The target was a PqqD family protein from Chloroflexota, possibly a single domain of it. Its binding site spanned several strands, their connecting loops and the neighbouring helices.

Target sequence: MNETARYVTNPDVSCREEGPDGALLFNPDTNDVLVINITGLLIWQALSAPRTEAQVVAELRQRCHDVPEDAVAQDTHEFVERLLARGFVGIAAGNVES

The binder was an 83-residue minibinder with three helices and a short strand that paired with a target strand.

Starting sequence: SKEERKKLTKEIIKMMKKTRELSREVELTEEIQEAIKEYKKEMRELKERGASPEERREAREEFFDELVELIFEMLEKRQKELQ

Modelled complex:
């Protein structure tokens, strides 16, 4: 169960914003390049600090009126999952000492 | 030019909105892949020489500036070939 899992951007990933319409991401560890749209950029920016998927979805609904409500949660989940799989984001451990 | 890059970026984003994709992986040319390979070799050499994390980060950012230019040139070329 990942209700408490918090995602955060990988600080090694480079981001070049190309105005309000989108951005490019480069992961130097995987050599992946990703073009993201404005919604993806908002998610990326929200994850500059550790956040759960629910927190990201809530922020998107507050900031974006044109994003379909029935797709927001699913789109966010799929995007974050893609980012995680390719190392663009990671799971913040909250610095748990084990 | 900067103006040409901004126009191309807008066109690519428009195409992405048609599919409701939040992101799109970019298929890189062999030229760009070779540039990345050379960059990775340079980064490994920096690490082996004991370069600080900050020095390595600066090298990454410098390469990223070059990579952005290469990618937009590639995307512009592909856009013209499709149209």
């Amino acid at each position: 169960m990942n209700e408490t899992a918090r995602y955060v951007t990988n600080p090694d990933v480079s981001c070049r914003e190309e105005g309000p319409d989108g951005a490019l991401l480069f992961n130097p560890d995987t050599n992946d390049v990703l073009v993201i749209n404005i919604t993806g950029l908002l998610i990326w920016q929200a994850l500059s600090a550790p956040r759960t998927e629910a927190q990201v979805v809530a922020e998107l609904r507050q900031r974006c009126h044109d994003v379909p409500e029935d797709a927001v949660a699913q789109d966010t989940h799929e995007f974050v999952e893609r980012l995680l799989a390719r190392g663009f984001v990671g799971i913040a451990a909250g610095n748990v000492e084990s | 030019s900067k103006e040409e890059r901004k126009k191309l970026t807008k066109e690519i984003i428009k195409m992405m909105k048609k599919t409701r994709e939040l992101s799109r992986e970019v298929e890189l040319t062999e030229e760009i892949q070779e540039a990345i390979k050379e960059y990775k070799k340079e980064m490994r050499e920096l690490k082996e020489r004991g370069a600080s994390p900050e020095e390595r980060r600066e090298a990454r950012e410098e390469f990223f500036d070059e990579l952005v230019e290469l990618i937009f040139e590639m995307l512009e070329k592909r856009q013209k070939e499709l149209q």

All structures and effects on binding described here were computed, so they are plausible guesses rather than measurements. Each round mutated the best design so far, called the reference, and was compared with it. Mutations were always in the binder.

## Round 1

K40→E, E61→S and F63→L changed helices 2 and 3. K40 had grazed target P28, D29 and N31, E61 had grazed target S14, and F63 had rested on target F26. Predicted binding was weaker. No reliable pose emerged, leaving the cause open.

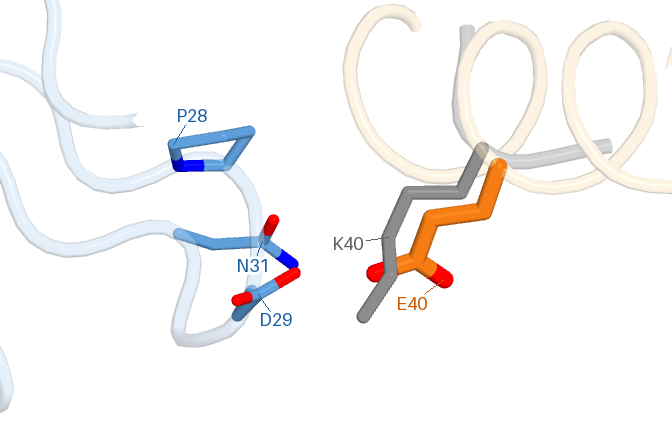
K40→E laid onto the reference pose, with the old side chain gray, the new one orange and target P28, D29 and N31 blue. In every panel, a dashed line is a polar contact in that particular model; the description keeps to bonds found in a majority of the models.

## Round 2

Y39→V and F72→K replaced a ring at the edge of target P28 and another lying against target E18 and L24. The variant ranked lower. Its placement was uncertain, but losing aromatic packing may have contributed.

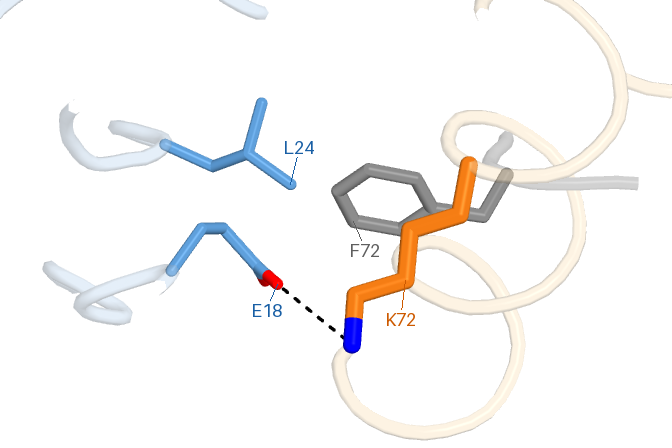
F72→K beside target E18 and L24.

## Round 3

K10→E, L28→K and F72→L came together. K10 had skimmed target D21, L28 had touched target V33, and F72 had covered target E18 and L24. Predicted affinity was far lower. There was no dependable pose, though an acid near target D21 and a charge beside nonpolar V33 were plausible liabilities.

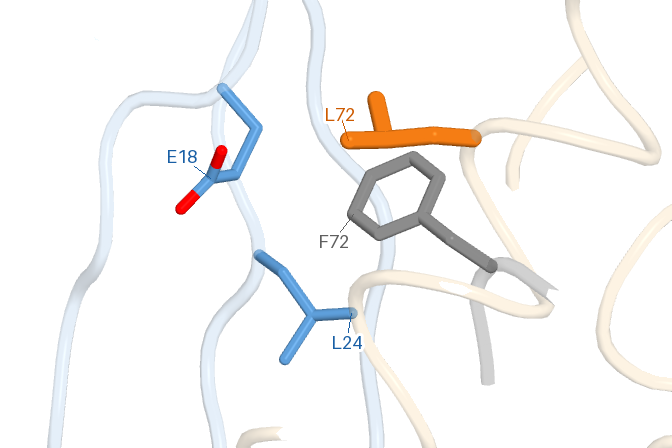
F72→L beside target E18 and L24.

## Round 4

R60→V and L67→R altered helix 3, where R60 had formed a salt bridge with target D12 and L67 had leaned on target F26. The pair was predicted to destabilize the complex greatly. The variant could not be placed confidently; the missing bridge or a charge in a nonpolar patch could have been responsible.

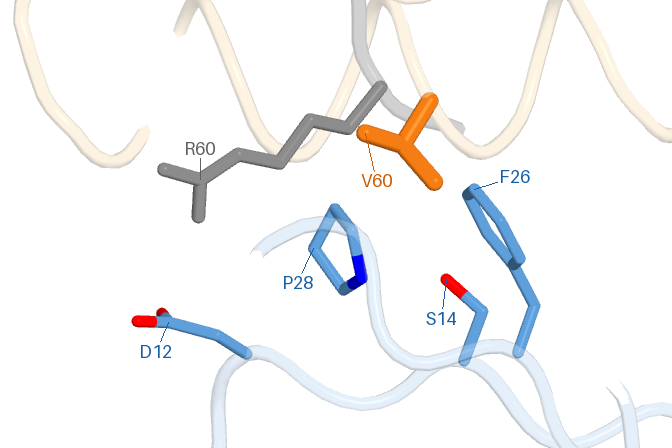
R60→V laid onto the reference pose, near target D12, S14 and F26.

## Round 5

L22→Q and S23→F accompanied R60→H. L22 had contacted target T39, D75 and F79, S23 had hydrogen-bonded to target R82, and R60 had paired with target D12. Predicted binding was about the same, and the reference stayed. Q22 kept the backbone bond to target N37 and hydrogen-bonded to D75, F23 met target L34, I36, F79 and R82, and H60 bonded to target S14. Gains may have offset losses.

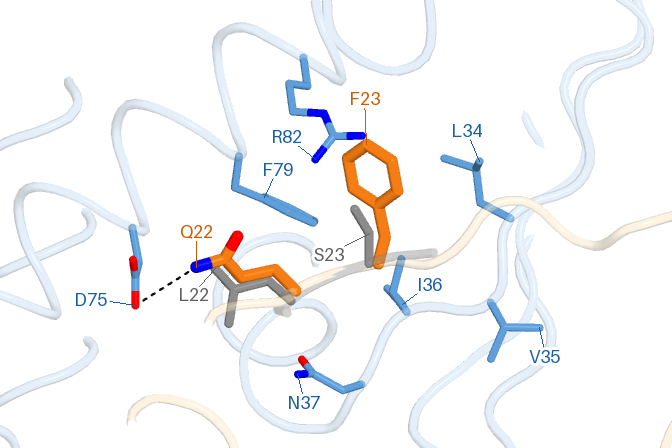
L22→Q and S23→F among target L34, N37, D75, F79 and R82.

## Round 6

K40→S, R57→L and E61→S replaced residues with little or no steady target contact. The ranking was essentially unchanged, and the mutations were dropped. S40 only brushed target P28 and the other two made no lasting contact, which probably explained the result.

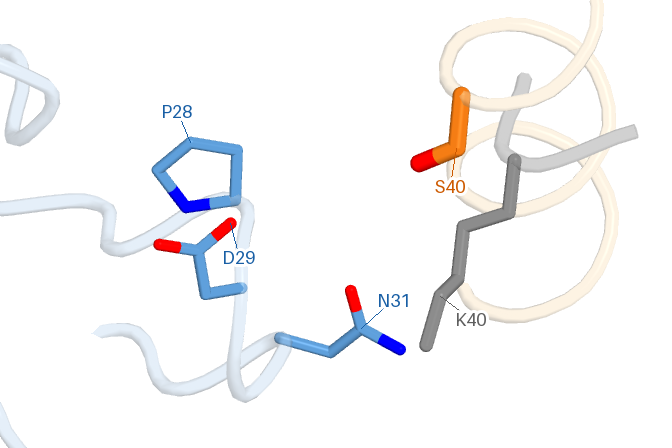
K40→S near target P28, D29 and N31.

## Round 7

T9→F enlarged a helix 1 residue that had touched only target E18. Predicted binding was much stronger, and this became the reference. The ring spread across target E18, D21, G22, A23, L24 and V35. It likely filled a shallow hollow that threonine had left open, outweighing contacts lost elsewhere with target L34 and N31.

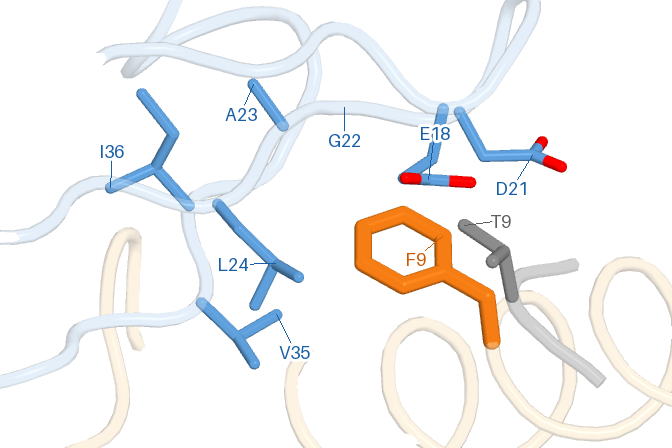
T9→F among target E18, D21, G22, A23, L24 and V35.

## Round 8

R5→T, L22→H and F64→D were combined. R5 had formed a salt bridge with target E18, L22 had sat against target T39, D75 and F79, and F64 had covered target S14, C15, R16 and F26. The variant ranked far lower. H22 kept leucine's contacts, whereas T5 disengaged and D64 made only a hydrogen bond to target S14. The lost ring and bridge were the likelier causes, though neither was isolated.

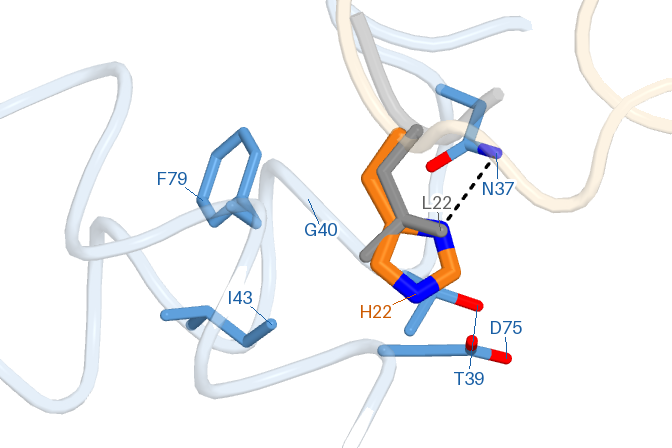
L22→H near target N37, T39, D75 and F79.

## Round 9

I12→W, V26→W and L28→M changed one residue grazing target V35 and two resting on target V33. They were expected to reduce affinity sharply. W12 reached target L24 and V35, and W26 kept its backbone pairing, but M28 left V33. Binder I36, I71 and F72 also lost contacts, suggesting that the added bulk disturbed the surrounding fit.

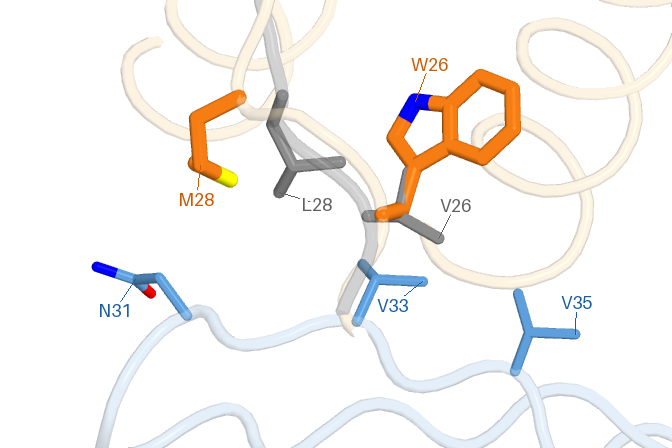
V26→W and L28→M beside target N31, V33 and V35.

## Round 10

K10→R exchanged basic residues against target D21. Predicted affinity hardly moved, so the reference was retained. R10 formed a salt bridge with that aspartate, perhaps worth little because water competes for surface charges.

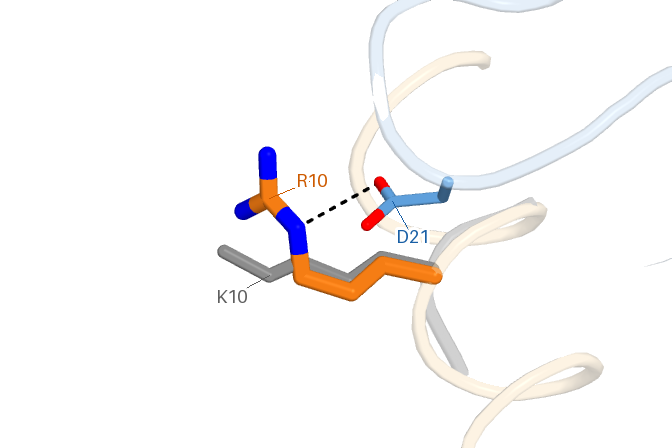
K10→R beside target D21.

## Round 11

I36→V and F63→L shrank two side chains that had rested on target F26. Together they were predicted to destabilize the complex. V36 still reached F26, but L63 did not, and binder F9 and V68 lost target L24. Thinner nonpolar packing was the likely cost.

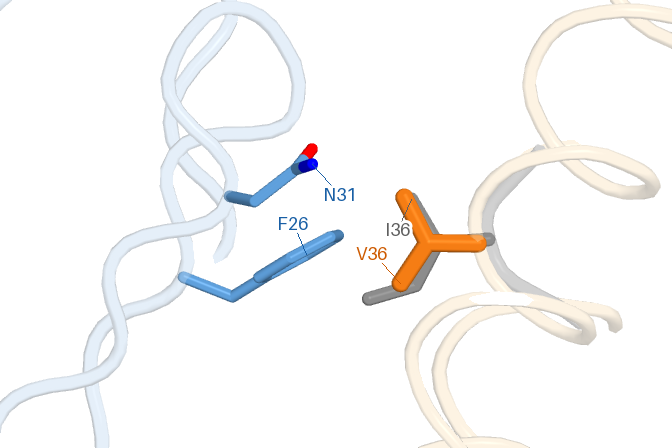
I36→V near target F26 and N31.

## Round 12

F63→V replaced the same ring on target F26, while V68→Q changed a neighbour of target R16 and L24. Predicted binding was weaker. V63 made no steady contact, and Q68 traded target L24 for a hydrogen bond to E18. Binder F9 also lost L24. New polar contacts, including a bridge from binder E61 to target R16, apparently did not compensate.

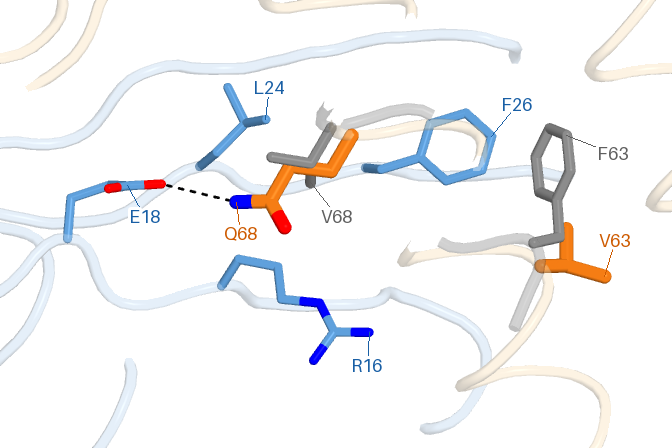
V68→Q and F63→V near target R16, E18, L24 and F26.

## Round 13

F9→L and L28→Y replaced the ring lying between target E18 and V35 and the leucine on target V33. Predicted affinity was much lower. L9 reached only target E18 and G22, while Y28 hydrogen-bonded to the target backbone at N31 and V33. Given round 7, the smaller footprint at position 9 probably mattered, although Y28 may have contributed.

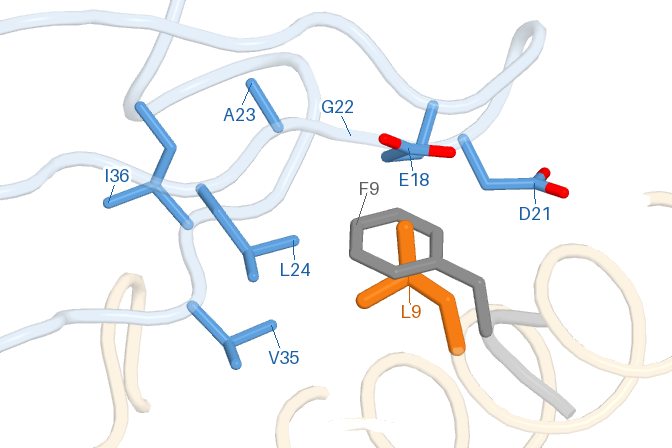
F9→L among target E18, G22, L24 and V35.

## Round 14

F72→L, this time alone, replaced the ring against target E18 and L24. The design ranked lower. Leucine only skimmed both residues, and binder F9 lost target D21 and L24. F72 therefore seemed both to cover the target and to support the seating of F9.

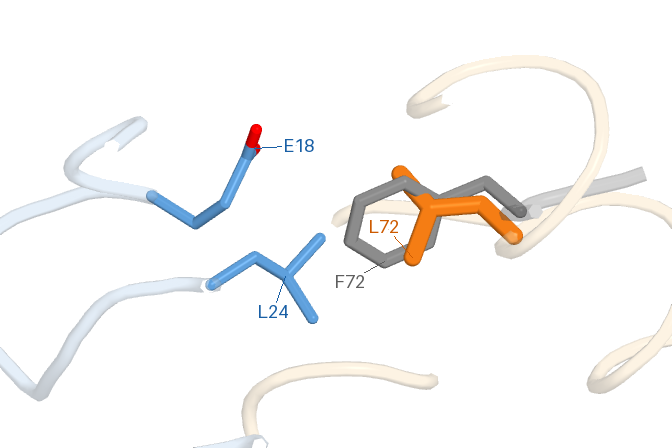
F72→L next to target E18 and L24.

## Round 15

E25→V was paired with I71→L. E25 had lain on target L34 and formed a salt bridge with R86, but sat near the target's acidic D32; I71 had touched target V33. The pair was predicted to stabilize the complex and was carried forward. V25 nestled against target L34, R82 and R86, while L71 grazed target L24 and V35. Relief of charge repulsion and valine's preference for strands offered an explanation, but neither mutation was tested alone.

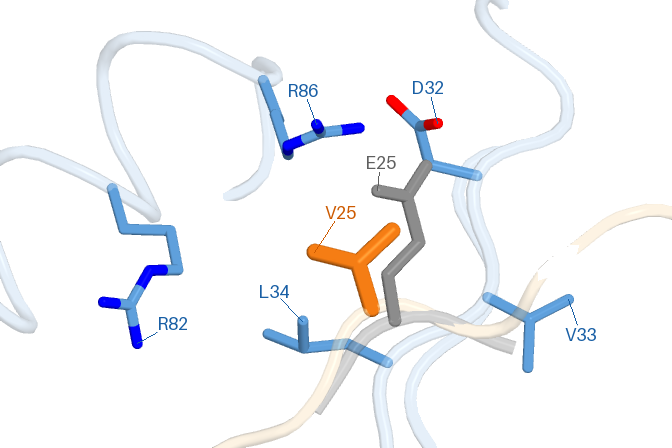
E25→V near target D32, L34, R82 and R86.

## Round 16

S23→M and F64→I changed a hydrogen-bond partner of target R82 and a ring over target S14, R16, L24 and F26. The variant ranked about level and was not kept. M23 lost the bond but lay against target L34, F79, R82 and L83, and I64 retained all of the ring's partners except L24. Both sites seemed to tolerate these nonpolar substitutes.

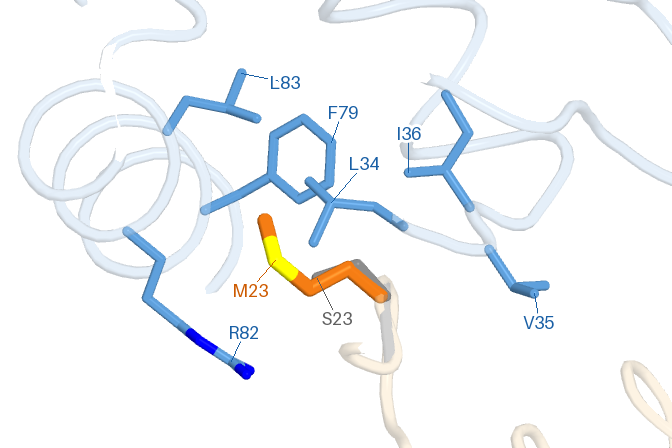
S23→M among target L34, F79, R82 and L83.

## Round 17

I36→M changed a helix 2 residue set against target F26 and N31. It was expected to reduce affinity greatly. M36 kept both partners, and the only loss was between binder L67 and target V33. The contacts did not explain so large an effect, though isoleucine's branched shape may have mattered.

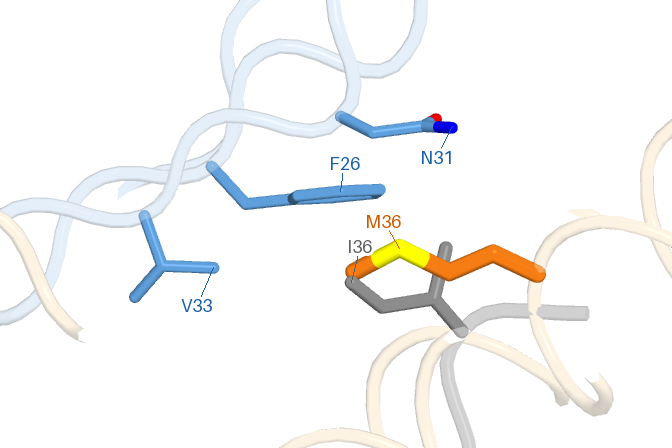
I36→M near target F26, N31 and V33.

## Round 18

K6→F, K10→R and E21→G were made together. K6 had brushed target D21, K10 had rested on it, and binder E21 had formed a salt bridge with target R82. Predicted affinity was higher, making this the reference. F6 lay on target E18 and G19, R10 bridged to target D21, and G21 gave up the R82 bridge. Since K10→R alone had been neutral, the new ring or a more flexible loop probably helped, but their shares were unresolved.

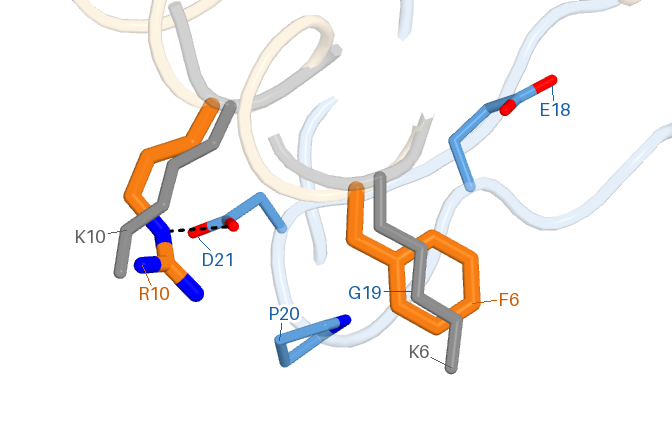
K6→F and K10→R beside target E18, G19, P20 and D21.

## The final design

The round 18 design was the best overall and ranked far higher than the start. It carried K6→F, T9→F, K10→R, E21→G, E25→V and I71→L, and its interface was predicted with confidence.

Final sequence: SKEERFKLFREIIKMMKKTRGLSRVVELTEEIQEAIKEYKKEMRELKERGASPEERREAREEFFDELVELLFEMLEKRQKELQ

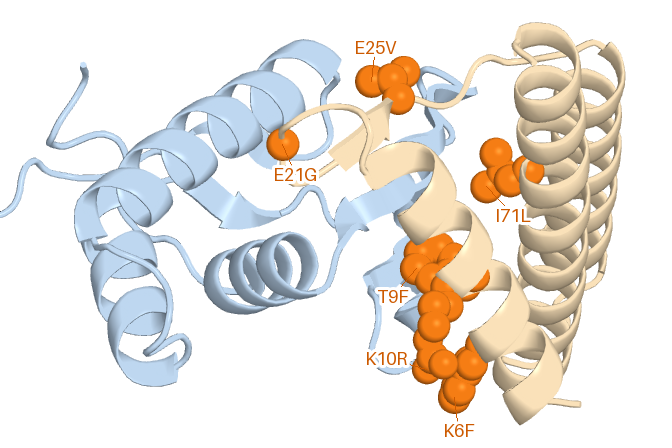
The final complex, with the target pale blue, the binder pale orange and side chains that differ from the start as orange spheres.

## What the predictions favored

The clearest preference was for phenylalanine at binder position 9, covering the target's turn from E18 to L24 along with V35. Phenylalanine was also favored at 72, against target E18 and L24 when tested, and probably at 63, on target F26. Isoleucine suited position 36, while 64 appeared to need a sizeable nonpolar side chain.

Binder residues 22, 24 and 26 supplied backbone pairing with target N37, V35 and V33, and the side chains at 22 and 23 seemed adaptable. Valine at 25, leucine at 71, phenylalanine at 6 and glycine at 21 were favored in combinations, without separate tests.

The predictions argued against shrinking the rings at 9, 63 and 72, and against methionine at 36. Combined mutations also cautioned against charges at 28, 64, 67 and 72, and tryptophans at 12 and 26. Overall, well-fitted nonpolar packing appeared to count for more than added salt bridges.